The target was the DUF2262 domain-containing protein from Bacillus pumilus.

Target sequence: MLEEAKKPVFYHNDLLGTFELVKGLDLFETTIQWSNQECLLYFNLEEDEKVNDSLRTARQLMKEQTTWDASIKSFAANQLLELAKDWQEQDDSSETQEELTLDQFMSRISLESLHAYPDGEFEVYCHDGDLFWGHVIIVSGNINGTFQDAHIAG

Starting minibinder sequence: MDDIEEELKEKLKMFEEQQKQFKKMYRKFRRKLKRADKSKSLFFDFDGFNREEYRKHRKEFIKVLLKLRLLRRKLKQ

Predicted structure:
């Protein structure tokens, strides 16, 4: 018989604040400010060494958030602009003839949540600005400056 | 491990169906917003649309996606 879990309901970090355990998913969650908007920040419930690595990833992103915000959006735009154009052509409610640009793509999306992992890995979940009719845009990368993937889910 | 992944997949399917229903209502709302005063859209539910319920379900959906992605990374390709 397993004893009741002694896992903390909260996890305190001096720089990032207090995270709350999300029941059933083994994720710690807090609210941060990202580009003057509220954004959720996650890390996994894991052994202390991996937790510390994940929090280091988050701190590096927060430290340079203006640069990261632009880089994440630029990568998403370069990967997904043509798909967004395809969706725009299928939208019966669109009356504009103006072609969607990378800058317009980037200006319409915003980070909704960020999941930090060990070894500099991260995933961001973006509001799609109605480019993909409410789908979430997901970008994965590393704080070393590389990006792995951008796609939509929904 | 397979049991945990299957549980999360079932939860994901449930939220994806809910999200599809909210997306349909959101599209109708967006069309009306393009033609109506912005202040009207803030004060009215159109055709059963509720932005707060949509945000709540979207947050739940994203949490399930986070867990599934973690599980898949642990399983290795």
């Amino acid at each position: 018989m397993l004893e009741e879990a002694k896992k903390p309901v909260f996890y305190h970090n001096d720089l990032l604040g207090t995270f709350e355990l999300v029941k059933g998913l083994d994720l710690f969650e807090t609210t941060i400010q990202w580009s003057n908007q509220e954004c959720l920040l996650y890390f996994n419930l894991e052994e202390d060494e991996k937790v510390n690595d994940s929090l280091r990833t988050a701190r590096q992103l927060m430290k340079e958030q203006t640069t990261w915000d632009a880089s994440i959006k630029s990568f998403a735009a370069n990967q997904l602009l043509e798909l967004a154009k395809d969706w725009q052509e299928q939208d019966d409610s669109s009356e504009t003839q103006e072609e969607l640009t990378l800058d317009q793509f980037m200006s319409r999306i915003s980070l909704e949540s960020l999941h930090a992992y060990p070894d500099g890995e991260f995933e961001v979940y973006c509001h799609d600005g109605d480019l993909f009719w409410g789908h979430v845009i997901i970008v994965s990368g590393n704080i070393n400056g590389t990006f792995q993937d951008a796609h939509i889910a929904g | 491990m397979d049991d945990i992944e299957e549980e999360l997949k079932e939860k994901l399917k449930m939220f994806e169906e809910q999200q599809k229903q909210f997306k349909k209502m959101y599209r109708k709302f967006r069309r009306k917003l393009k033609r109506a005063d912005k202040s009207k859209s803030l004060f009215f539910d159109f055709d059963g649309f509720n932005r707060e319920e949509y945000r709540k379900h979207r947050k739940e959906f994203i949490k399930v996606l986070l867990k599934l992605r973690l599980l898949r990374r642990k399983l290795k390709q």

Every structure and every shift in binding described here came from prediction, and none from measurement.

The first design carried K34R, in the binder's first helix, and was predicted to bind far more tightly than the starting sequence. With lysine, the binder had no reliable placement on the target. With arginine it found one, in which Arg34 formed salt bridges with target Asp91 and Asp130 and lay against target Trp133. Arginine's flat, charged tip can pair with carboxylates while resting on an aromatic ring, which probably suited this patch. This design became the template, the best so far and the base for further mutations.

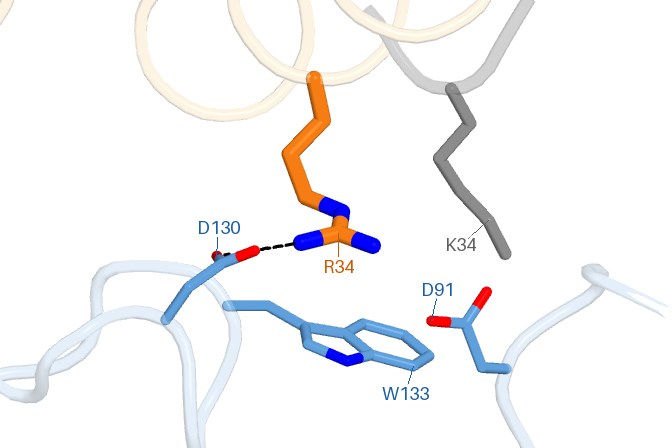
K34R near target Asp91, Asp130 and Trp133, with the old binder laid onto the new pose, the old side chain in gray, the new one in orange and target residues in blue. The close-ups each come from a single predicted structure, whose polar contacts are dashed; a bond that most other predictions lack is treated as absent in the text.

I62M+K67L, both in the second helix, gave a far poorer predicted binder and was dropped. In the template, Ile62 rested on target Tyr125 and Val136, while Lys67 touched target Leu25, hydrogen-bonded to its backbone and formed a salt bridge with target Asp26. The mutant could not be placed with confidence. Either the reshaped hydrophobic side chain or the lost charge could have been responsible.

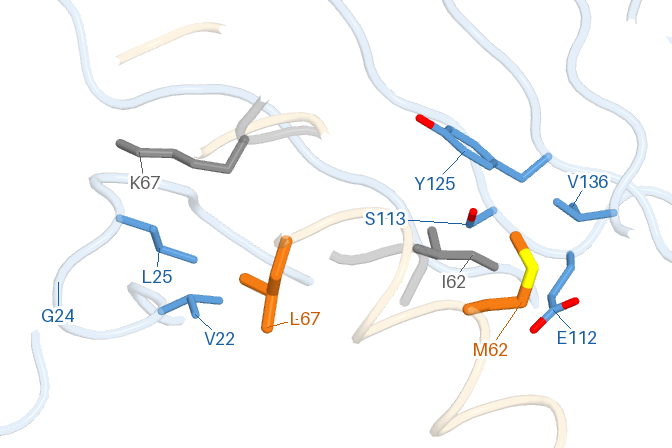
I62M+K67L among target Val22, Gly24, Leu25, Glu112, Ser113, Tyr125 and Val136.

With L66I, in the second helix, predicted binding was about the same, and the template stayed. Isoleucine met the same largely hydrophobic patch as leucine: target Leu27, Tyr42, His115 and Tyr125. Other contacts shifted to little net effect, with binder Lys59 reaching target Leu40, for example, and binder Lys67 losing its salt bridge.

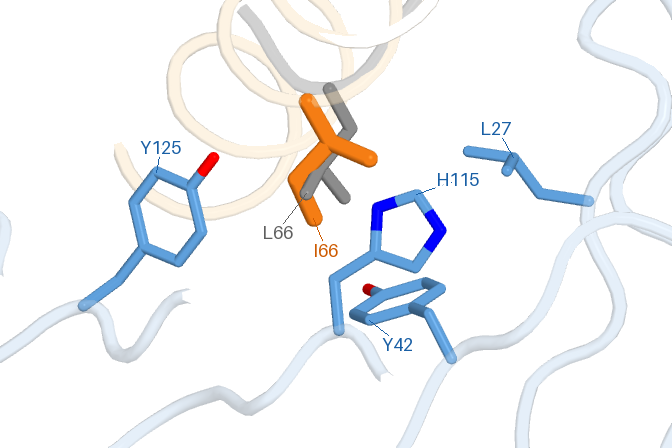
L66I beside target Leu27, Tyr42, His115 and Tyr125.

The R58V design was expected to be a much weaker binder. Arg58, in the template's second helix, had formed a salt bridge with target Glu112, leaned on target Val136 and hydrogen-bonded to the target backbone at Cys126 and Gly134. Valine is short and nonpolar and can replace none of those polar bonds, which probably explains why no dependable binding arrangement remained. Arg58 was kept.

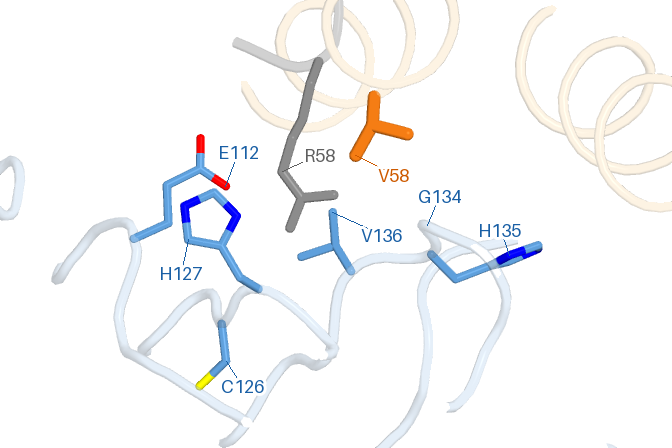
R58V with target Glu112, Cys126, His127, Gly134, His135 and Val136.

L66E was predicted to bind far more weakly than the template and was discarded. Where leucine had nestled among target Leu27, Tyr42, His115 and Tyr125, glutamate left the binder without a convincing position. Burying a carboxylate against this patch would likely cost more in lost hydration than it returned.

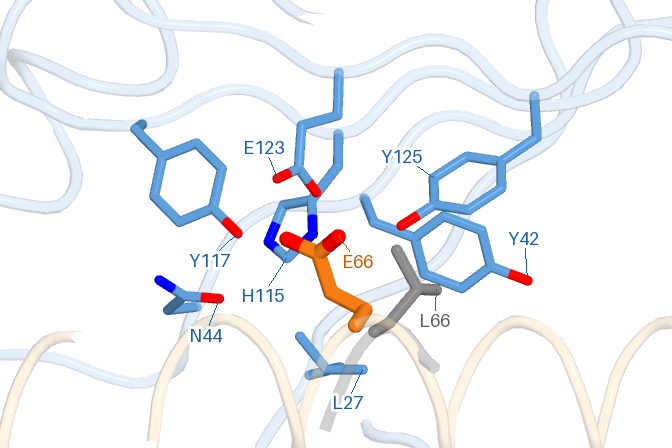
L66E, laid onto the earlier design's pose, near target Leu27, Tyr42, Asn44, His115, Tyr117, Glu123 and Tyr125.

F61N, in the second helix, made a much poorer predicted binder. The ring of binder Phe61 had covered target Val136, Ala153 and Gly154, and without it the modelled complex became uncertain. Small, polar asparagine was presumably no substitute for a broad nonpolar face, and the template kept phenylalanine.

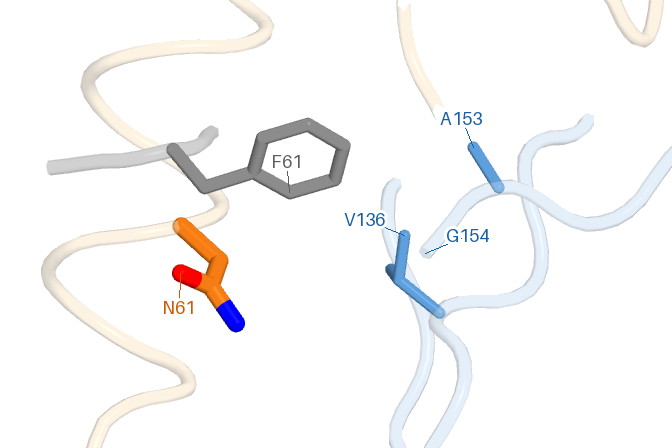
F61N next to target Val136, Ala153 and Gly154.

The design with L66Y was expected to be a far weaker binder and was set aside. Leucine's fit against target Leu27, Tyr42, His115 and Tyr125 gave way to a complex with no trustworthy geometry. Although that patch is rich in rings, tyrosine was probably too bulky and rigid for it, or too polar at its tip.

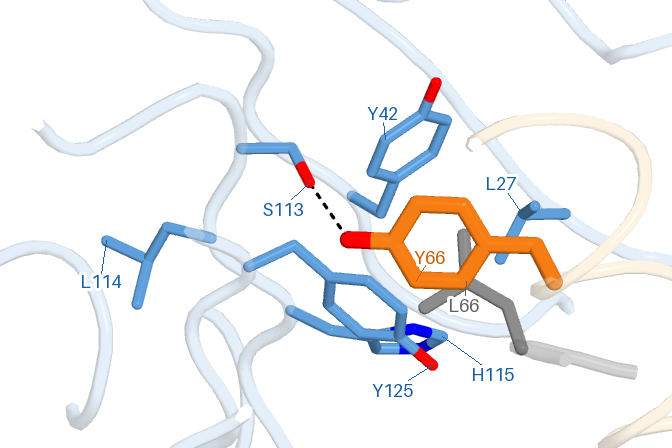
L66Y amid target Leu27, Tyr42, Ser113, Leu114, His115 and Tyr125.

R27N, in the first helix, was predicted to bind more tightly and joined K34R in the template. Binder Arg27 had touched target Gly154 and hydrogen-bonded to its backbone, whereas Asn27 only grazed target His135 and Gly154, so the local contacts did not explain the gain. Elsewhere, binder Arg30 moved its hydrogen bond from target His135 to the backbone of Trp133, and binder Arg73 reached target Glu121. The shorter side chain may have let the binder settle better.

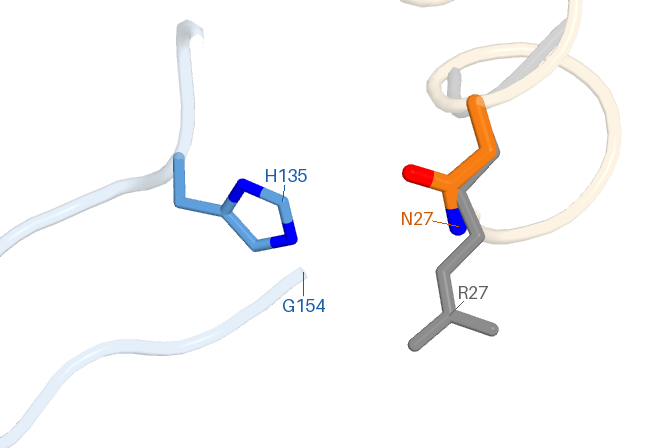
R27N alongside target His135 and Gly154.

K63R+L66I, in the second helix, left predicted binding essentially unchanged and was not adopted. Binder Lys63 had touched only target Leu25. Arg63 also reached target Val22 and Tyr42 and formed a salt bridge with target Glu29, while binder Lys59 picked up target Glu29 and Leu40. Ile66 kept leucine's partners. The added contacts did not amount to a better design.

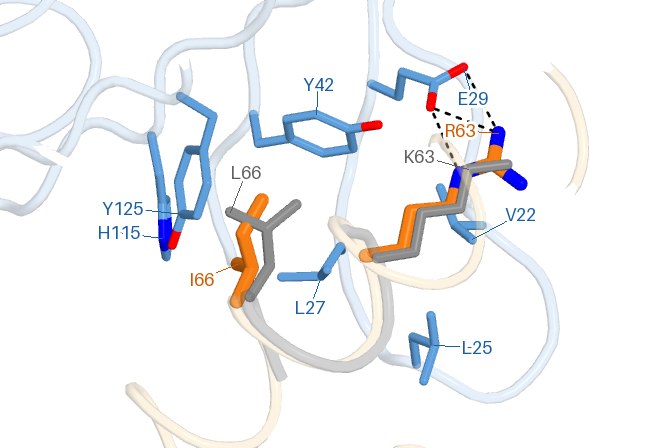
K63R+L66I with target Val22, Leu25, Leu27, Glu29, Tyr42, His115 and Tyr125.

R30M+I62V, one mutation in each helix, produced a far poorer predicted binder and was rejected. In the template, Arg30 lay along the target loop of Trp133, Gly134 and His135, hydrogen-bonding to its backbone, and Ile62 sat on target Tyr125 and Val136. The mutant had no well-defined docking position. Methionine cannot donate that hydrogen bond and valine offers less nonpolar surface, so either or both could have mattered.

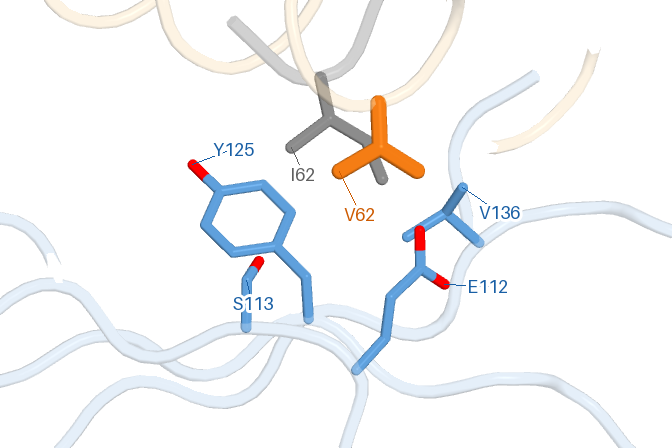
I62V near target Glu112, Ser113, Tyr125 and Val136.

The L70I design, altered late in the second helix, was predicted to bind more weakly, so leucine stayed. Binder Leu70 had contacted target Asn44. Isoleucine added target Leu27 and His115, but binder Arg73 lost touch with target Glu121. Isoleucine branches close to the backbone and is less suited to helices, which may have disturbed this end of the interface.

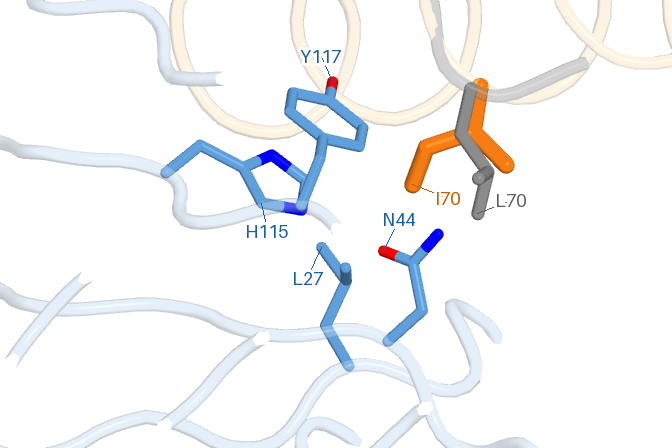
L70I beside target Leu27, Asn44, His115 and Tyr117.

N27Q was expected to be a weaker binder than the template and was not kept. Like asparagine, glutamine only brushed target His135 and Gly154, now along with Trp133 and Gly134, and the contact between binder Arg73 and target Glu121 disappeared. Since both glutamine and arginine fared worse than asparagine, this first-helix position seemed to favor a short side chain.

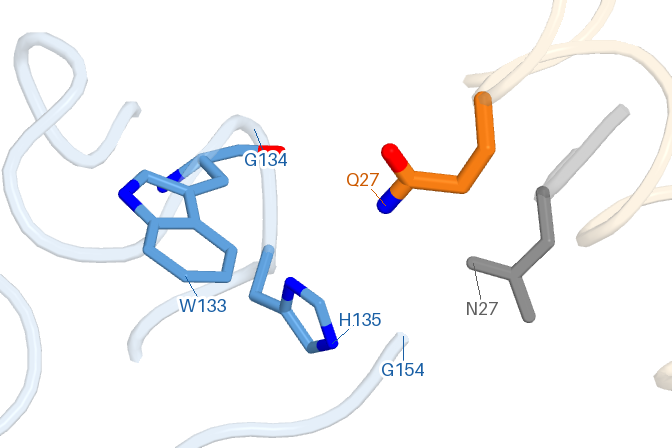
N27Q with target Trp133, Gly134, His135 and Gly154.

R30L, in the first helix, was a much poorer predicted binder, and the template was unchanged. Leucine still touched target Gly134 and His135, but it lost both arginine's contact with target Trp133 and the hydrogen bond to that residue's backbone. Nonpolar contact alone was apparently not enough to hold this loop.

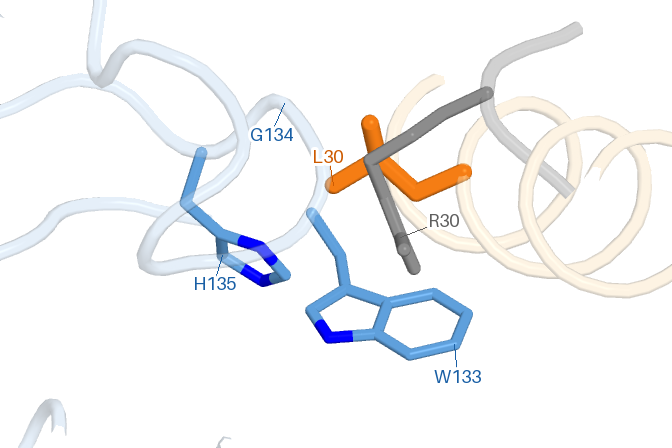
R30L next to target Trp133, Gly134 and His135.

K63R+L66M was expected to be a stronger binder, and both mutations entered the template. Arg63 again extended lysine's contact with target Leu25 to Val22 and Tyr42 and paired with target Glu29. Binder Lys59 also formed a salt bridge with Glu29 and touched target Leu40. Met66 met the same target residues as leucine had. This design differed from K63R+L66I only at position 66, so methionine outdid isoleucine in this setting, perhaps because its flexible chain fitted the patch more closely. Whether it needed Arg63 to do so was not tested.

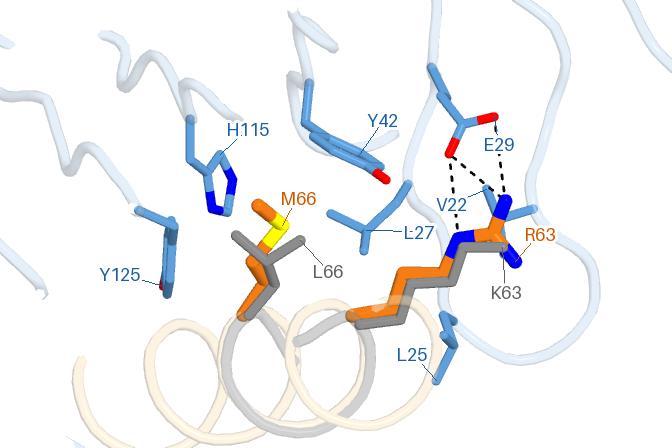
K63R+L66M among target Val22, Leu25, Leu27, Glu29, Tyr42, His115 and Tyr125.

Repeated on the new template, R30L was predicted to bind far more weakly. As before, leucine kept target Gly134 and His135 but gave up Trp133 and its backbone hydrogen bond. The changes in the second helix did not appear to make Arg30 dispensable, and it was retained.

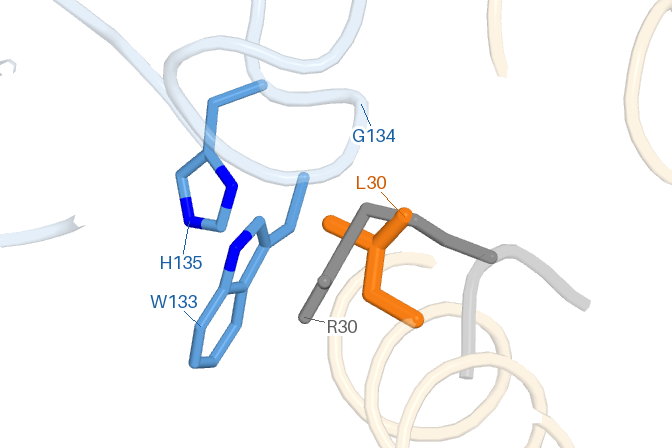
R30L in the updated template, near target Trp133, Gly134 and His135.

I62V+R63K, at neighboring sites in the second helix, yielded a far poorer predicted binder and was dropped. Val62 held on to target Tyr125 but no longer reached Val136. Lys63 merely skimmed target Glu29 and Tyr42, and neither it nor binder Lys59 kept a salt bridge to Glu29. New contacts from binder Arg69 to target Tyr125 and Ile138 did not compensate. Both mutated positions lost contacts, so the decline could not be assigned to either alone.

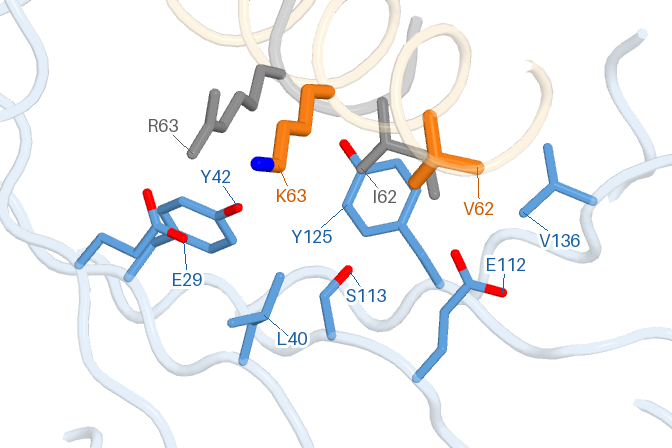
I62V+R63K with target Glu29, Leu40, Tyr42, Glu112, Ser113, Tyr125 and Val136.

F61Y+M66I was predicted to bind about as tightly as the template and was not carried forward. Tyr61 covered target Val136, Ala153 and Gly154 as phenylalanine had, and added a hydrogen bond to the Gly154 backbone. Ile66 kept methionine's partners, and binder Arg58 gained a hydrogen bond to the backbone of target His135. Both mutations may have been nearly neutral here, or a gain from tyrosine may have offset a loss from isoleucine.

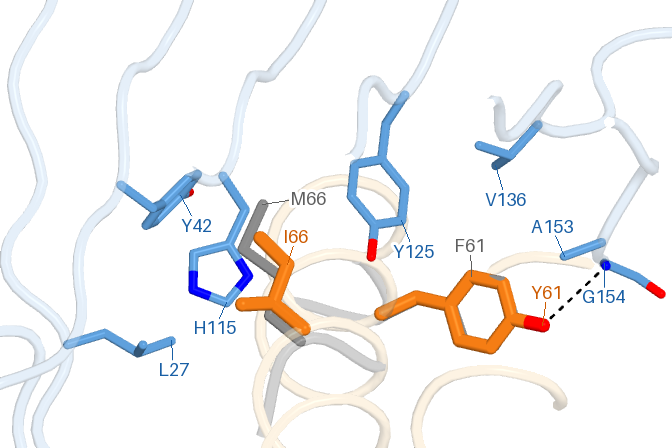
F61Y+M66I beside target Leu27, Tyr42, His115, Tyr125, Val136, Ala153 and Gly154.

With L33K, in the first helix, the design was expected to be a much weaker binder, and leucine was kept. Neither side chain made lasting contact with the target, so the effect was probably indirect. Binder Phe15 lost target Leu25, and binder Tyr26 moved from target Gly134 and Gly154 to Asp130 and Trp133. Leu33 may support the packing of the binder's own helices, which a charged residue could upset.

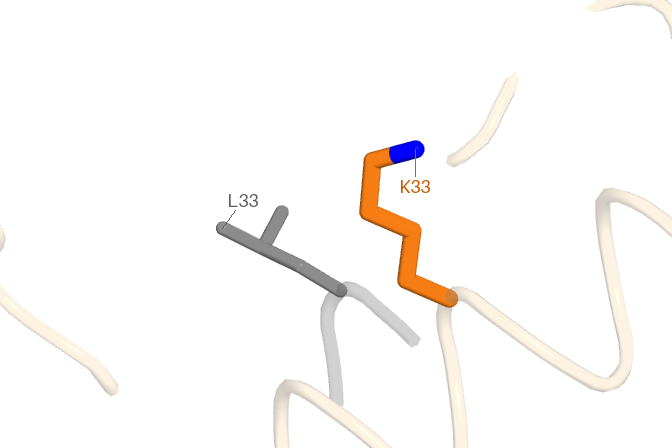
L33K, with the old binder laid onto the new pose and no target residue near enough to be drawn.

The best design overall was R27N+K34R+K63R+L66M, a far better predicted binder than the starting sequence, with a confidently modelled interface.

Final sequence: MDDIEEELKEKLKMFEEQQKQFKKMYNKFRRKLRRADKSKSLFFDFDGFNREEYRKHRKEFIRVLMKLRLLRRKLKQ

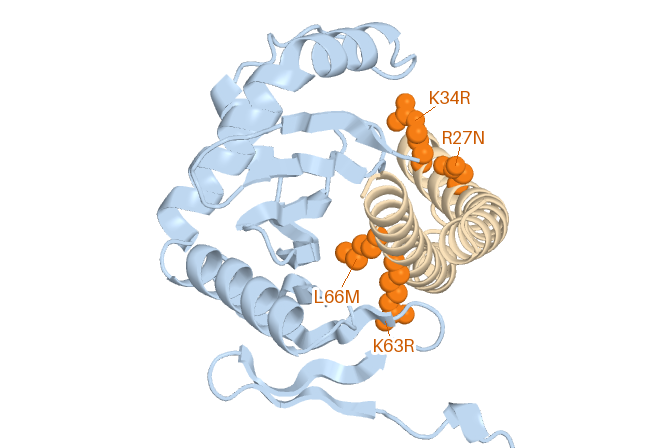
The whole final complex, with the target in pale blue, the binder in pale orange and the side chains of R27N+K34R+K63R+L66M as orange spheres.

Against this target, the predictions favored a hydrophobic center on the binder's second helix, flanked by long, positive side chains. The center called for an aromatic ring at binder position 61, over target Val136, Ala153 and Gly154, and a medium-sized nonpolar residue at 66, against target Leu27, Tyr42, His115 and Tyr125. Methionine served there in the best design, and leucine and isoleucine were tolerated. Isoleucine was the safest choice at 62, though it was only ever replaced alongside another mutation.

Around that center, the predictions favored arginine at binder positions 30, 34 and 58, engaging the target's Trp133 loop, Asp91 and Glu112. The best design also paired binder Lys59 and Arg63 with target Glu29, and binder Lys67, Arg69 and Arg73 with other acidic target residues. Short asparagine did best at binder position 27, and leucine was preferred at 33 and 70. The changes to avoid, on these predictions, were nonpolar replacements for Arg30 or Arg58, a small polar residue at 61, a negative charge or bulky ring at 66, and lysine at 33.